User: The target is an NAD-binding protein from Staphylococcus.

Target sequence: MSVGEVGSGSVVKLANQIIVNTNIAALSEAVVLAKKFNIDLEAMYQAIKGGLAGSTVMDAKFPKMIAEDYQPGGTLNINLKDLKNVTSTADTVGLTLPVANQIKEIYKSEVAQGNGLNDHSGIIKYFENINNM

Starting binder: SAAEFERLKKRATRLFSAAQQKLEREAEENNLFFLFSSSSSGSGGGNSPEAQRLRRIAREIADGFVPSLRAARQGDLEPMRAQAQALRDFIAQ

Modelled complex:
């Protein structure tokens, strides 16, 4: 029996979840920065969505951050579960994933605060809370 | 009024979320949904013509919705009412 062997489709899903969840967290942090400087968030979206920062993640999540409405969607519990699967799989093959590990700890912290049922975009509350916003 | 703004914003944002869910179901039907769930059908081309269409539609929906939030915050609710109707029409397709 092959222990730790994962099919190609499952590895692609794990790789995808690193990128998706990192993008949501990075977007959240960028929005907090923009809020602190009183940036027009709607104008910011228009300015960056077409460039290298743009993604399907941005199109789905930035509007909810602007609206400040975090009804799920998919939940933060799902984000954390996926990131735990990423890091667990990496451990079985001796692979070090610093970005995934750091992002996992951010999602874990927000879930531990009791916000695990918020939409994925609700990870922004972690960044707001540590900055007293 | 502030109460009217909040009710409309909540309704329009829920319609936005429902429109995104419709796109997710269409992605699953084209075997792209495995990126968000353990769909039973599996496998998909991330850059297929259908994937490109779904990404374009997601952008168009955000492009309509985001300016309506700005207008509503500035006191003009009509763009958001129009956007809510457009989202309802899209969901009904």
């Amino acid at each position: 029996m092959s222990v730790g062997e994962v099919g190609s489709g499952s590895v692609v899903k794990l790789a995808n979840q690193i990128i998706v969840n990192t993008n949501i967290a990075a977007l959240s942090e960028a929005v907090v920065l923009a809020k602190k400087f009183n940036i027009d968030l709607e104008a910011m979206y228009q300015a960056i969505k077409g460039g290298l920062a743009g993604s399907t993640v941005m199109d789905a999540k930035f509007p909810k951050m602007i609206a400040e409405d975090y009804q799920p969607g998919g939940t933060l519990n799902i984000n954390l579960k996926d990131l735990k699967n990423v890091t667990s799989t990496a451990d079985t093959v001796g692979l070090t994933l610093p970005v995934a590990n750091q992002i996992k700890e951010i999602y874990k912290s927000e879930v531990a605060q009791g916000n695990g049922l918020n939409d994925h975009s609700g990870i922004i509350k972690y960044f707001e809370n540590i900055n007293n916003m | 009024s502030a109460a009217e703004f909040e009710r409309l914003k909540k309704r329009a944002t829920r319609l936005f979320s429902a429109a995104q869910q419709k796109l997710e179901r269409e992605a699953e039907e084209n075997n792209l949904f495995f990126l968000f769930s353990s769909s039973s059908s599996g496998s998909g081309g991330g850059n297929s013509p259908e994937a490109q269409r779904l990404r374009r539609i997601a952008r168009e929906i955000a492009d309509g919705f985001v300016p309506s939030l700005r207008a509503a915050r500035q006191g003009d609710l009509e763009p958001m009412r129009a956007q809510a109707q457009a989202l309802r029409d899209f969901i009904a397709q």

All structures and outcomes here are predictions from a structural model, plausible but unverified by measurement.

In the first round, is the effect of L to Y at binder position 69 on affinity positive, negative, or null?

Expert: Negative, as predicted. The binder's L69, in helix 2, rests against target I66 and A67. Y69 keeps both and hydrogen-bonds to the backbone of I66, but the binder's R73 loses its salt bridge with target D40. The larger ring may disturb its neighbours, and the starting design remains the running best.

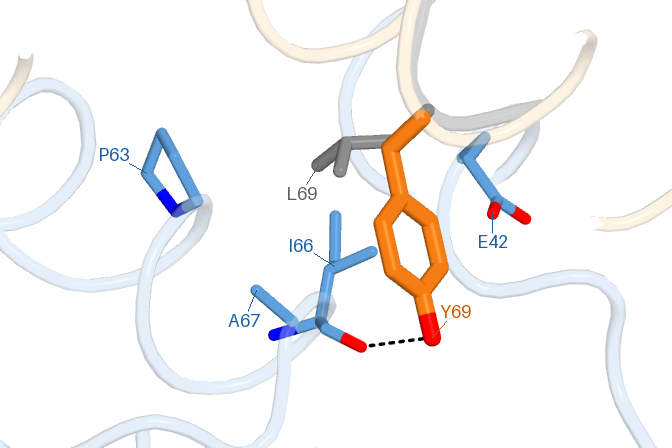
L to Y at position 69 near target I66 and A67, with the old side chain gray, the new one orange and target residues blue. In every panel, a dashed line is a polar contact in that particular model; the text counts only contacts that most of the models share.

User: My colleague thinks F to E at position 16 plus S to R at position 37 binds more poorly than the running best. Is that true?

Expert: Yes, predicted binding is far poorer, and the model cannot place the binder reliably. The binder's F16, in helix 1, lies on target A60, P63 and K64, while its loop residue S37 has no lasting contact. Putting a charge on that largely nonpolar patch is the likelier cause, though the two replacements are not separated. Both are dropped.

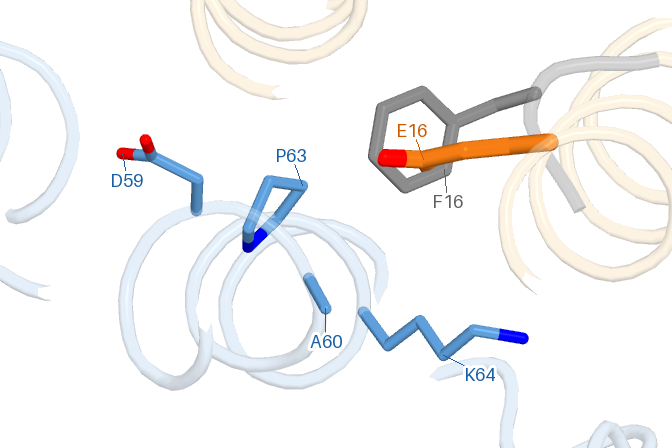
F to E at position 16, with target A60, P63 and K64.

User: Describe the change in predicted affinity from D to L at position 63.

Expert: Predicted affinity falls. The binder's D63, in helix 2, forms a salt bridge with target K49. Leucine touches that lysine but cannot offset its charge, which now sits close to the binder's positive R59. The binder's R73 also loses both its salt bridges, although R70 gains one. D63 stays.

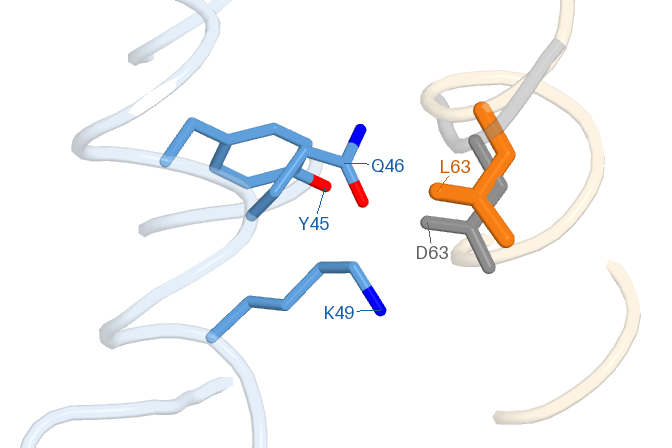
D to L at position 63, with target Y45, Q46 and K49.

User: Do S to Q at position 17 and R to H at position 59 together make this a weaker binder?

Expert: No, predicted binding is about the same. The binder's Q17 keeps serine's hydrogen bond to target K64 and adds one to the backbone of P72. H59 gives up arginine's salt bridge with target D59 but hydrogen-bonds to it and to K49, while binder R14 gains a salt bridge with target D69. Gains and losses may cancel, and neither replacement is kept.

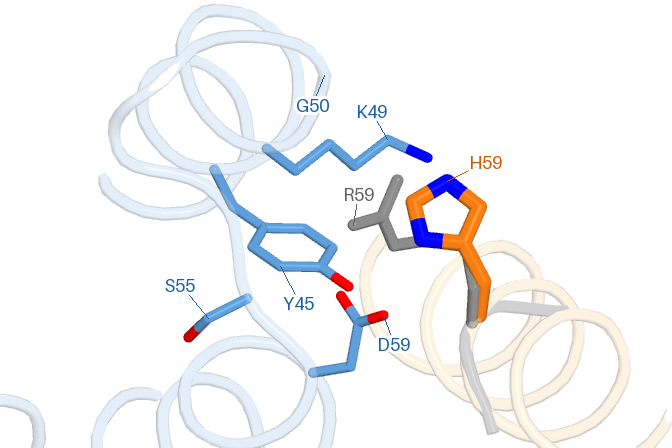
R to H at position 59, with target K49 and D59.

User: With F to W at position 65, is binding tightened or loosened?

Expert: Loosened, by the look of the prediction. Both rings sit against target P63 from helix 2, so tryptophan's bulk reaches nothing new. Elsewhere, binder K9 stops leaning on target A67, and binder R73 loses its salt bridge with target D40. The ring may be too large here, and it is discarded.

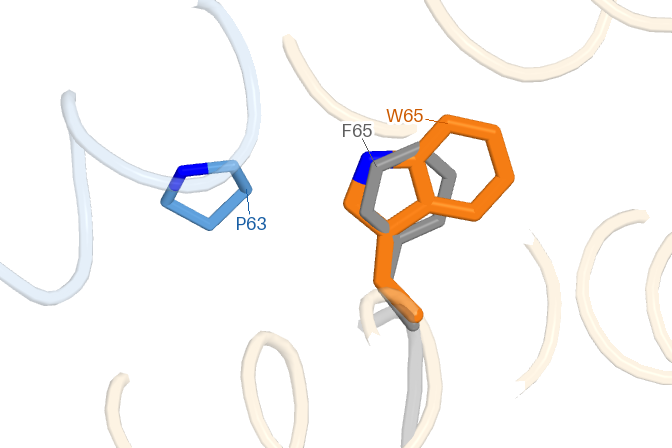
F to W at position 65, with target P63.

User: What's the verdict on D to Q at position 63?

Expert: Unfavourable, with weaker predicted binding. Glutamine only grazes target K49, where aspartate makes a salt bridge, and the binder's R59 also packs less against that lysine. Since neutral leucine fares poorly too, the negative charge seems to be what counts. D63 stays.

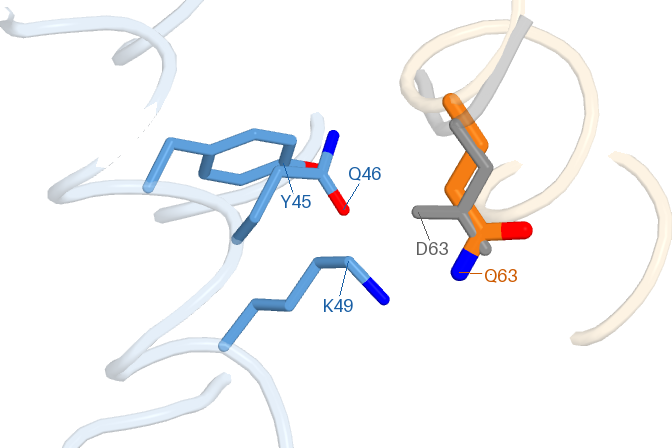
D to Q at position 63, with target Y45, Q46 and K49.

User: Is the effect of F to Y at position 16 positive, negative, or null?

Expert: Negative, according to the model. Tyrosine keeps phenylalanine's contacts with target P63 and K64 and hydrogen-bonds to the backbone of D59, but loses A60. Accommodating the hydroxyl probably pulls the ring from its nonpolar seat, so F16 is retained.

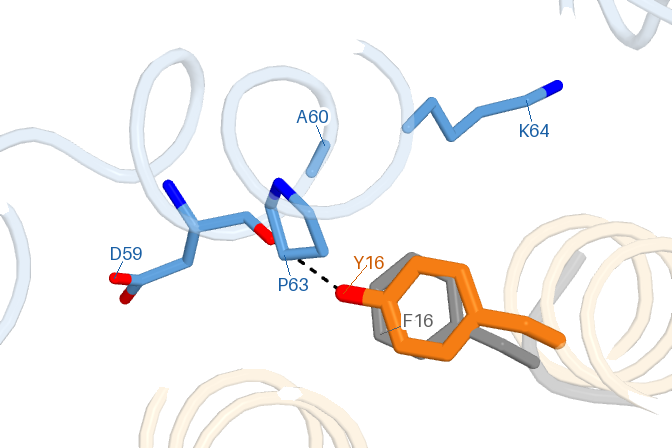
F to Y at position 16, with target D59, A60, P63 and K64.

User: My colleague expects A to Y at position 62 to bind more poorly than the running best. Does it?

Expert: Yes, the prediction agrees. The binder's small A62, in helix 2, fits against target Y45 and D59. Tyrosine keeps only D59, and the whole binder shifts. New contacts form elsewhere, but binder R59 loses its hold on target K49, and binder F34 leaves target V12. There seems to be too little room for a ring, so alanine stays.

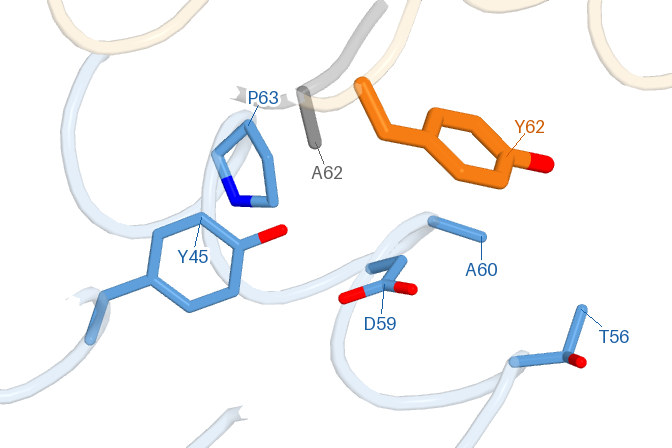
A to Y at position 62, with target Y45 and D59.

User: Describe the change in predicted affinity from K to D at position 9.

Expert: Predicted affinity falls sharply, and no dependable bound arrangement emerges. The binder's K9, in helix 1, lies along target A67 and hydrogen-bonds to its backbone. Aspartate is much shorter and cannot donate that bond, which may explain the loss. K9 stays.

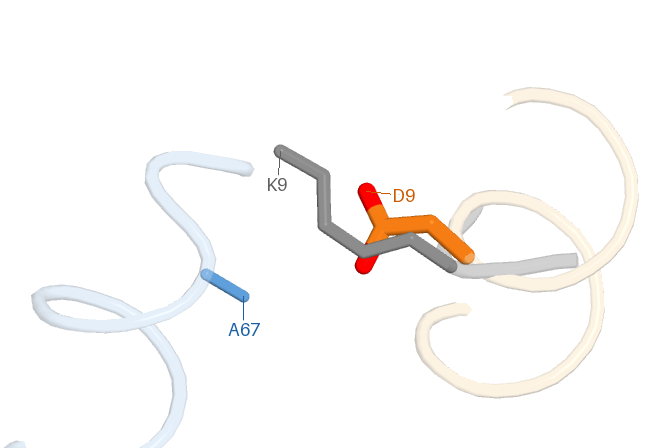
K to D at position 9, laid onto the earlier design's pose, with target A67.

User: Does S to E at position 40 make this a weaker binder?

Expert: No, a stronger one in the prediction. Neither residue at this binder loop position keeps a consistent contact with the target. The only gain is binder Q21 settling against target G73, so the contacts do not really explain the result. The E40 design becomes the running best.

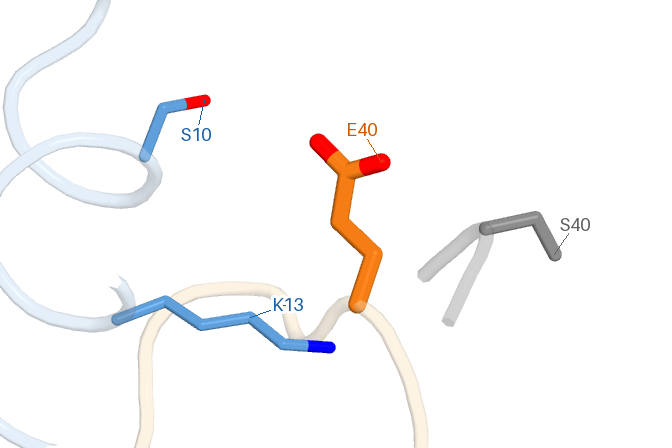
S to E at position 40, with the old binder laid onto the new pose, near target S10 and K13.

User: With F to L at position 33, is binding tightened or loosened?

Expert: Seemingly neither, going by the prediction. The binder's F33 is a loop residue with no stable contact in this design, and leucine merely brushes target V12. Binder F36 picks up target N16, to no evident benefit. The running best is unchanged.

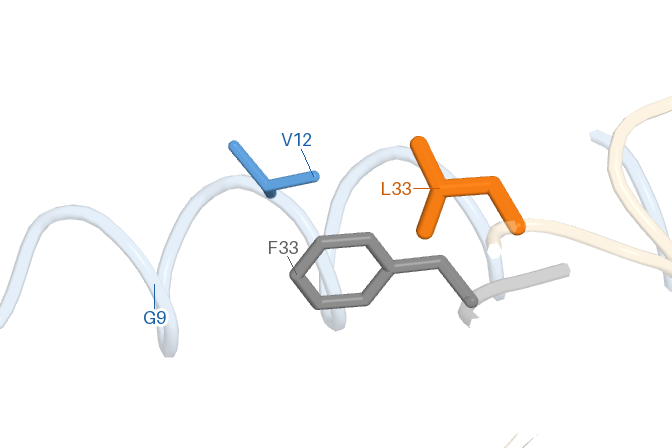
F to L at position 33, with target G9 and V12.

User: What's the verdict on L to N at position 35 with V to Q at position 66?

Expert: Very unfavourable: predicted binding is far weaker, with no trustworthy placement of the binder. Its loop residue L35 hardly meets target T56, but its V66, in helix 2, nestles among target E42, Y45, P63 and I66. A longer, polar side chain in that mostly nonpolar spot is the likelier culprit, though the pair leaves this unproven. Neither is kept.

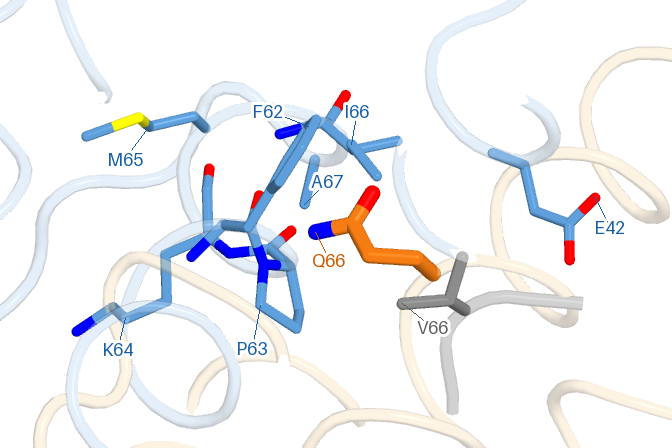
V to Q at position 66, laid onto the earlier design's pose, with target E42, P63 and I66.

User: Is the joint effect of Q to F at position 20 and F to M at position 65 positive, negative, or null?

Expert: Positive, in the model. The partners stay the same: binder position 20, in helix 1, meets target A60, and position 65 meets target P63. Binder T13 loses contact with target A67. Phenylalanine may cover the alanine's methyl group better than polar glutamine, and flexible methionine may fit the proline more easily, but neither can be credited alone. Both join the running best.

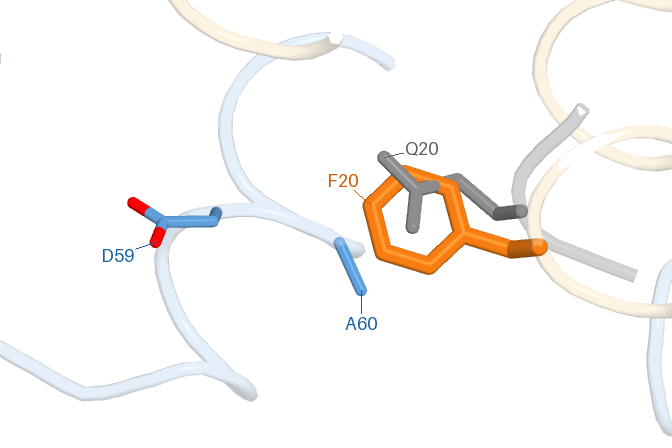
Q to F at position 20, with target D59 and A60.

User: Is my colleague correct that F to L at position 16 binds more poorly than the running best?

Expert: Yes, it is predicted to. Leucine holds target P63 and K64 but misses A60. Binder F20 gains target D59, while binder F36 loses target H120. Tyrosine also loses A60, which suggests that the patch needs phenylalanine's shape as well as its nonpolar character. F16 stays.

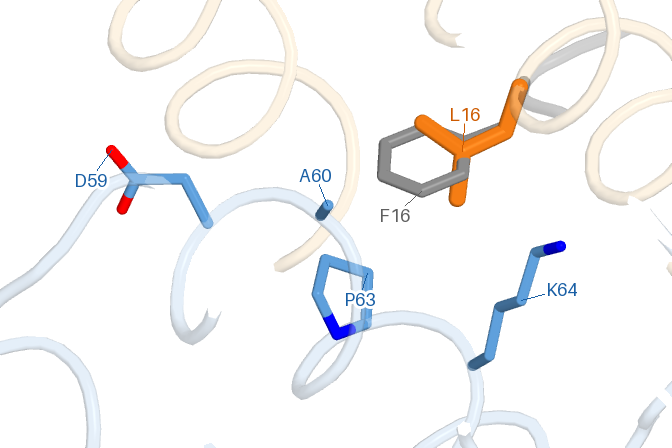
F to L at position 16, with target A60, P63 and K64.

User: Describe the change in predicted affinity from D to E at position 63.

Expert: Predicted affinity holds steady. Glutamate preserves the salt bridge with target K49 and also lies against it. Set beside leucine and glutamine, this suggests that charge matters more than length here. With no clear gain, D63 stays.

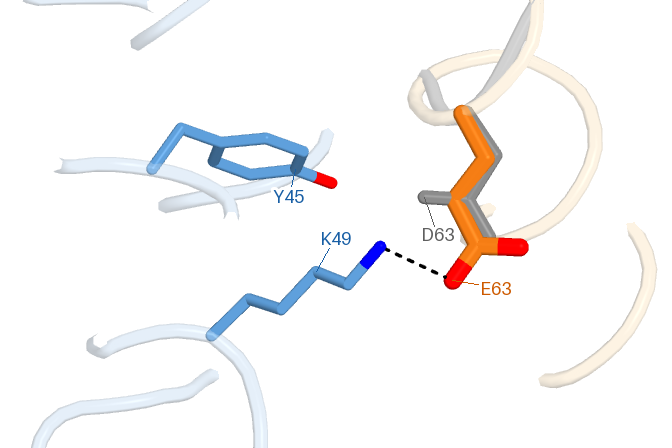
D to E at position 63, with target Y45 and K49.

User: Does T to V at position 13 make this a weaker binder?

Expert: No, it is predicted to be stronger. From helix 1, both residues press against target K64 and D69, and with valine the backbone of binder K10 gains a hydrogen bond to target Q71. Valine swaps threonine's hydroxyl for a methyl group, which probably suits a site used for packing. V13 enters the running best.

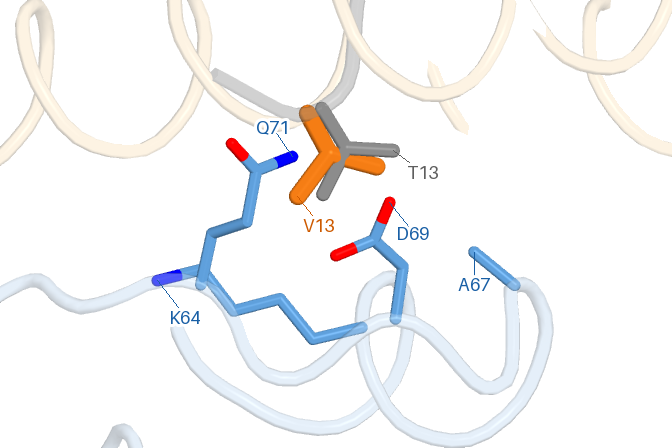
T to V at position 13, with target K64, D69 and Q71.

User: With L to Y at position 69, now on this running best, is binding tightened or loosened?

Expert: Greatly loosened, the prediction suggests. Tyrosine keeps target I66 and A67 and adds P63, hydrogen-bonding to its backbone. The binder's loop rearranges, however, with F33 leaving target V12 and N16, and F34 moving from T56 to V12. In both backgrounds the extra hydrogen bond apparently fails to pay for the bulk, and L69 stays.

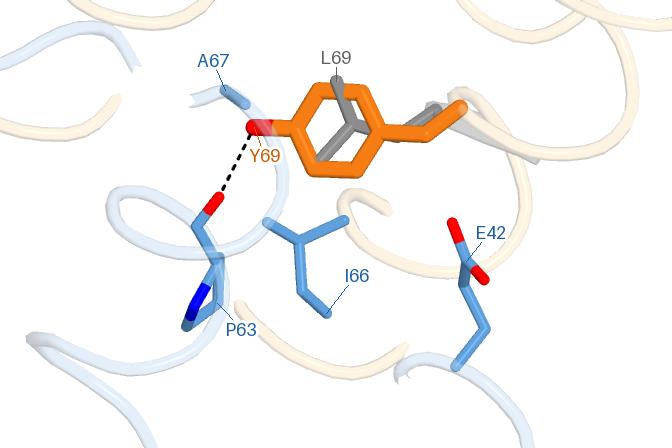
L to Y at position 69, with target P63, I66 and A67.

User: What's the verdict on R to P at position 59?

Expert: Strongly unfavourable, with much weaker predicted binding and no reliable docked position. The binder's R59 hydrogen-bonds to the backbone of target K49 and forms a salt bridge with target D59. Proline can do neither and probably distorts helix 2 as well. It is discarded.

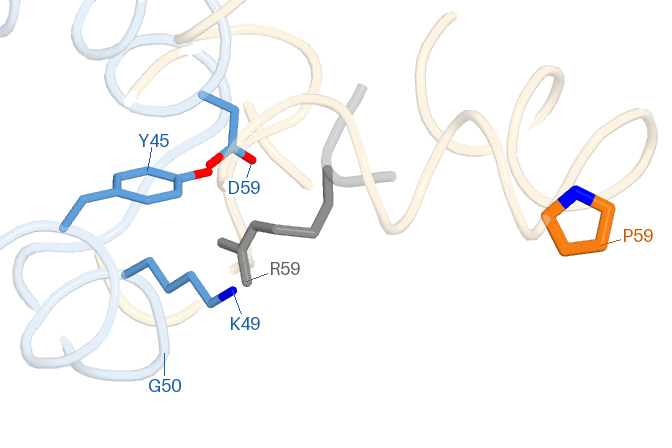
R to P at position 59, laid onto the earlier design's pose, with target K49 and D59.

User: Is the effect of F to Y at position 34 positive, negative, or null?

Expert: Negative, as modelled. The binder's loop residue F34 rests on target T56. Tyrosine moves over to target V12, K13 and N16, hydrogen-bonding to the backbones of G9 and K13. Binder L35 loses target T56 and its backbone hydrogen bond to N16, and binder V13 loses target K64. The new contacts seem to displace better ones, so F34 stays.

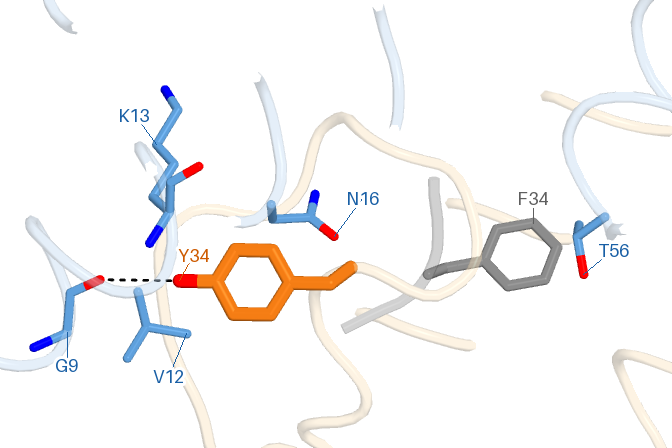
F to Y at position 34, with target G9, V12, K13, N16 and T56.

User: Which design is best overall?

Expert: The one with T to V at position 13, Q to F at position 20, S to E at position 40 and F to M at position 65. It is predicted to bind far better than the start, with a confidently modelled interface.

Final binder: SAAEFERLKKRAVRLFSAAFQKLEREAEENNLFFLFSSSESGSGGGNSPEAQRLRRIAREIADGMVPSLRAARQGDLEPMRAQAQALRDFIAQ

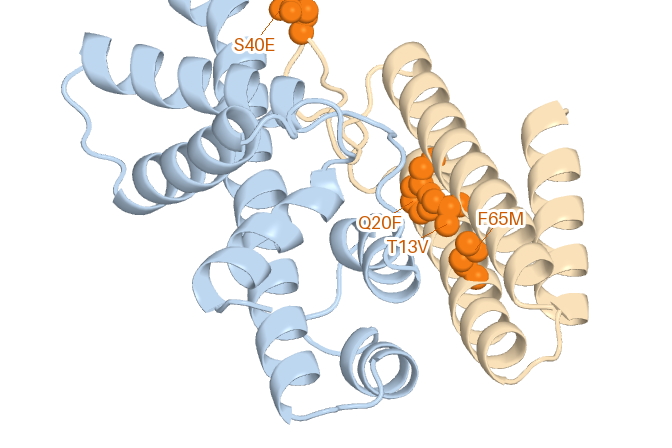
The whole final complex, with the target pale blue, the binder pale orange and side chains that differ from the start as orange spheres.

User: What does this target want from a binder?

Expert: The predictions favour well-fitted nonpolar side chains along the target stretch from A60 to A67: phenylalanine at binder position 16, valine at 13 and 66, and leucine at 69, with a small alanine at 62. F20 and M65 are favoured as a pair. The binder's loop, from F33 to F36, adds packing around target V12, N16, T56 and H120.

Around that core, they favour an acid at binder position 63 for target K49, lysine at 9 for the backbone of target A67, and arginine at 59 for target D59, though histidine is tolerated there alongside Q17. Binder R70 and R73 pair with target D40 and E42, and E40 helps for unclear reasons.

They disfavour larger rings at binder positions 62, 65 and 69, neutral residues at 63, aspartate at 9, proline at 59 and, less certainly, polar residues at 16 and 66. Every tyrosine at 16, 34 or 69 adds a hydrogen bond yet lowers predicted affinity, so preserving the existing fit appears to matter more.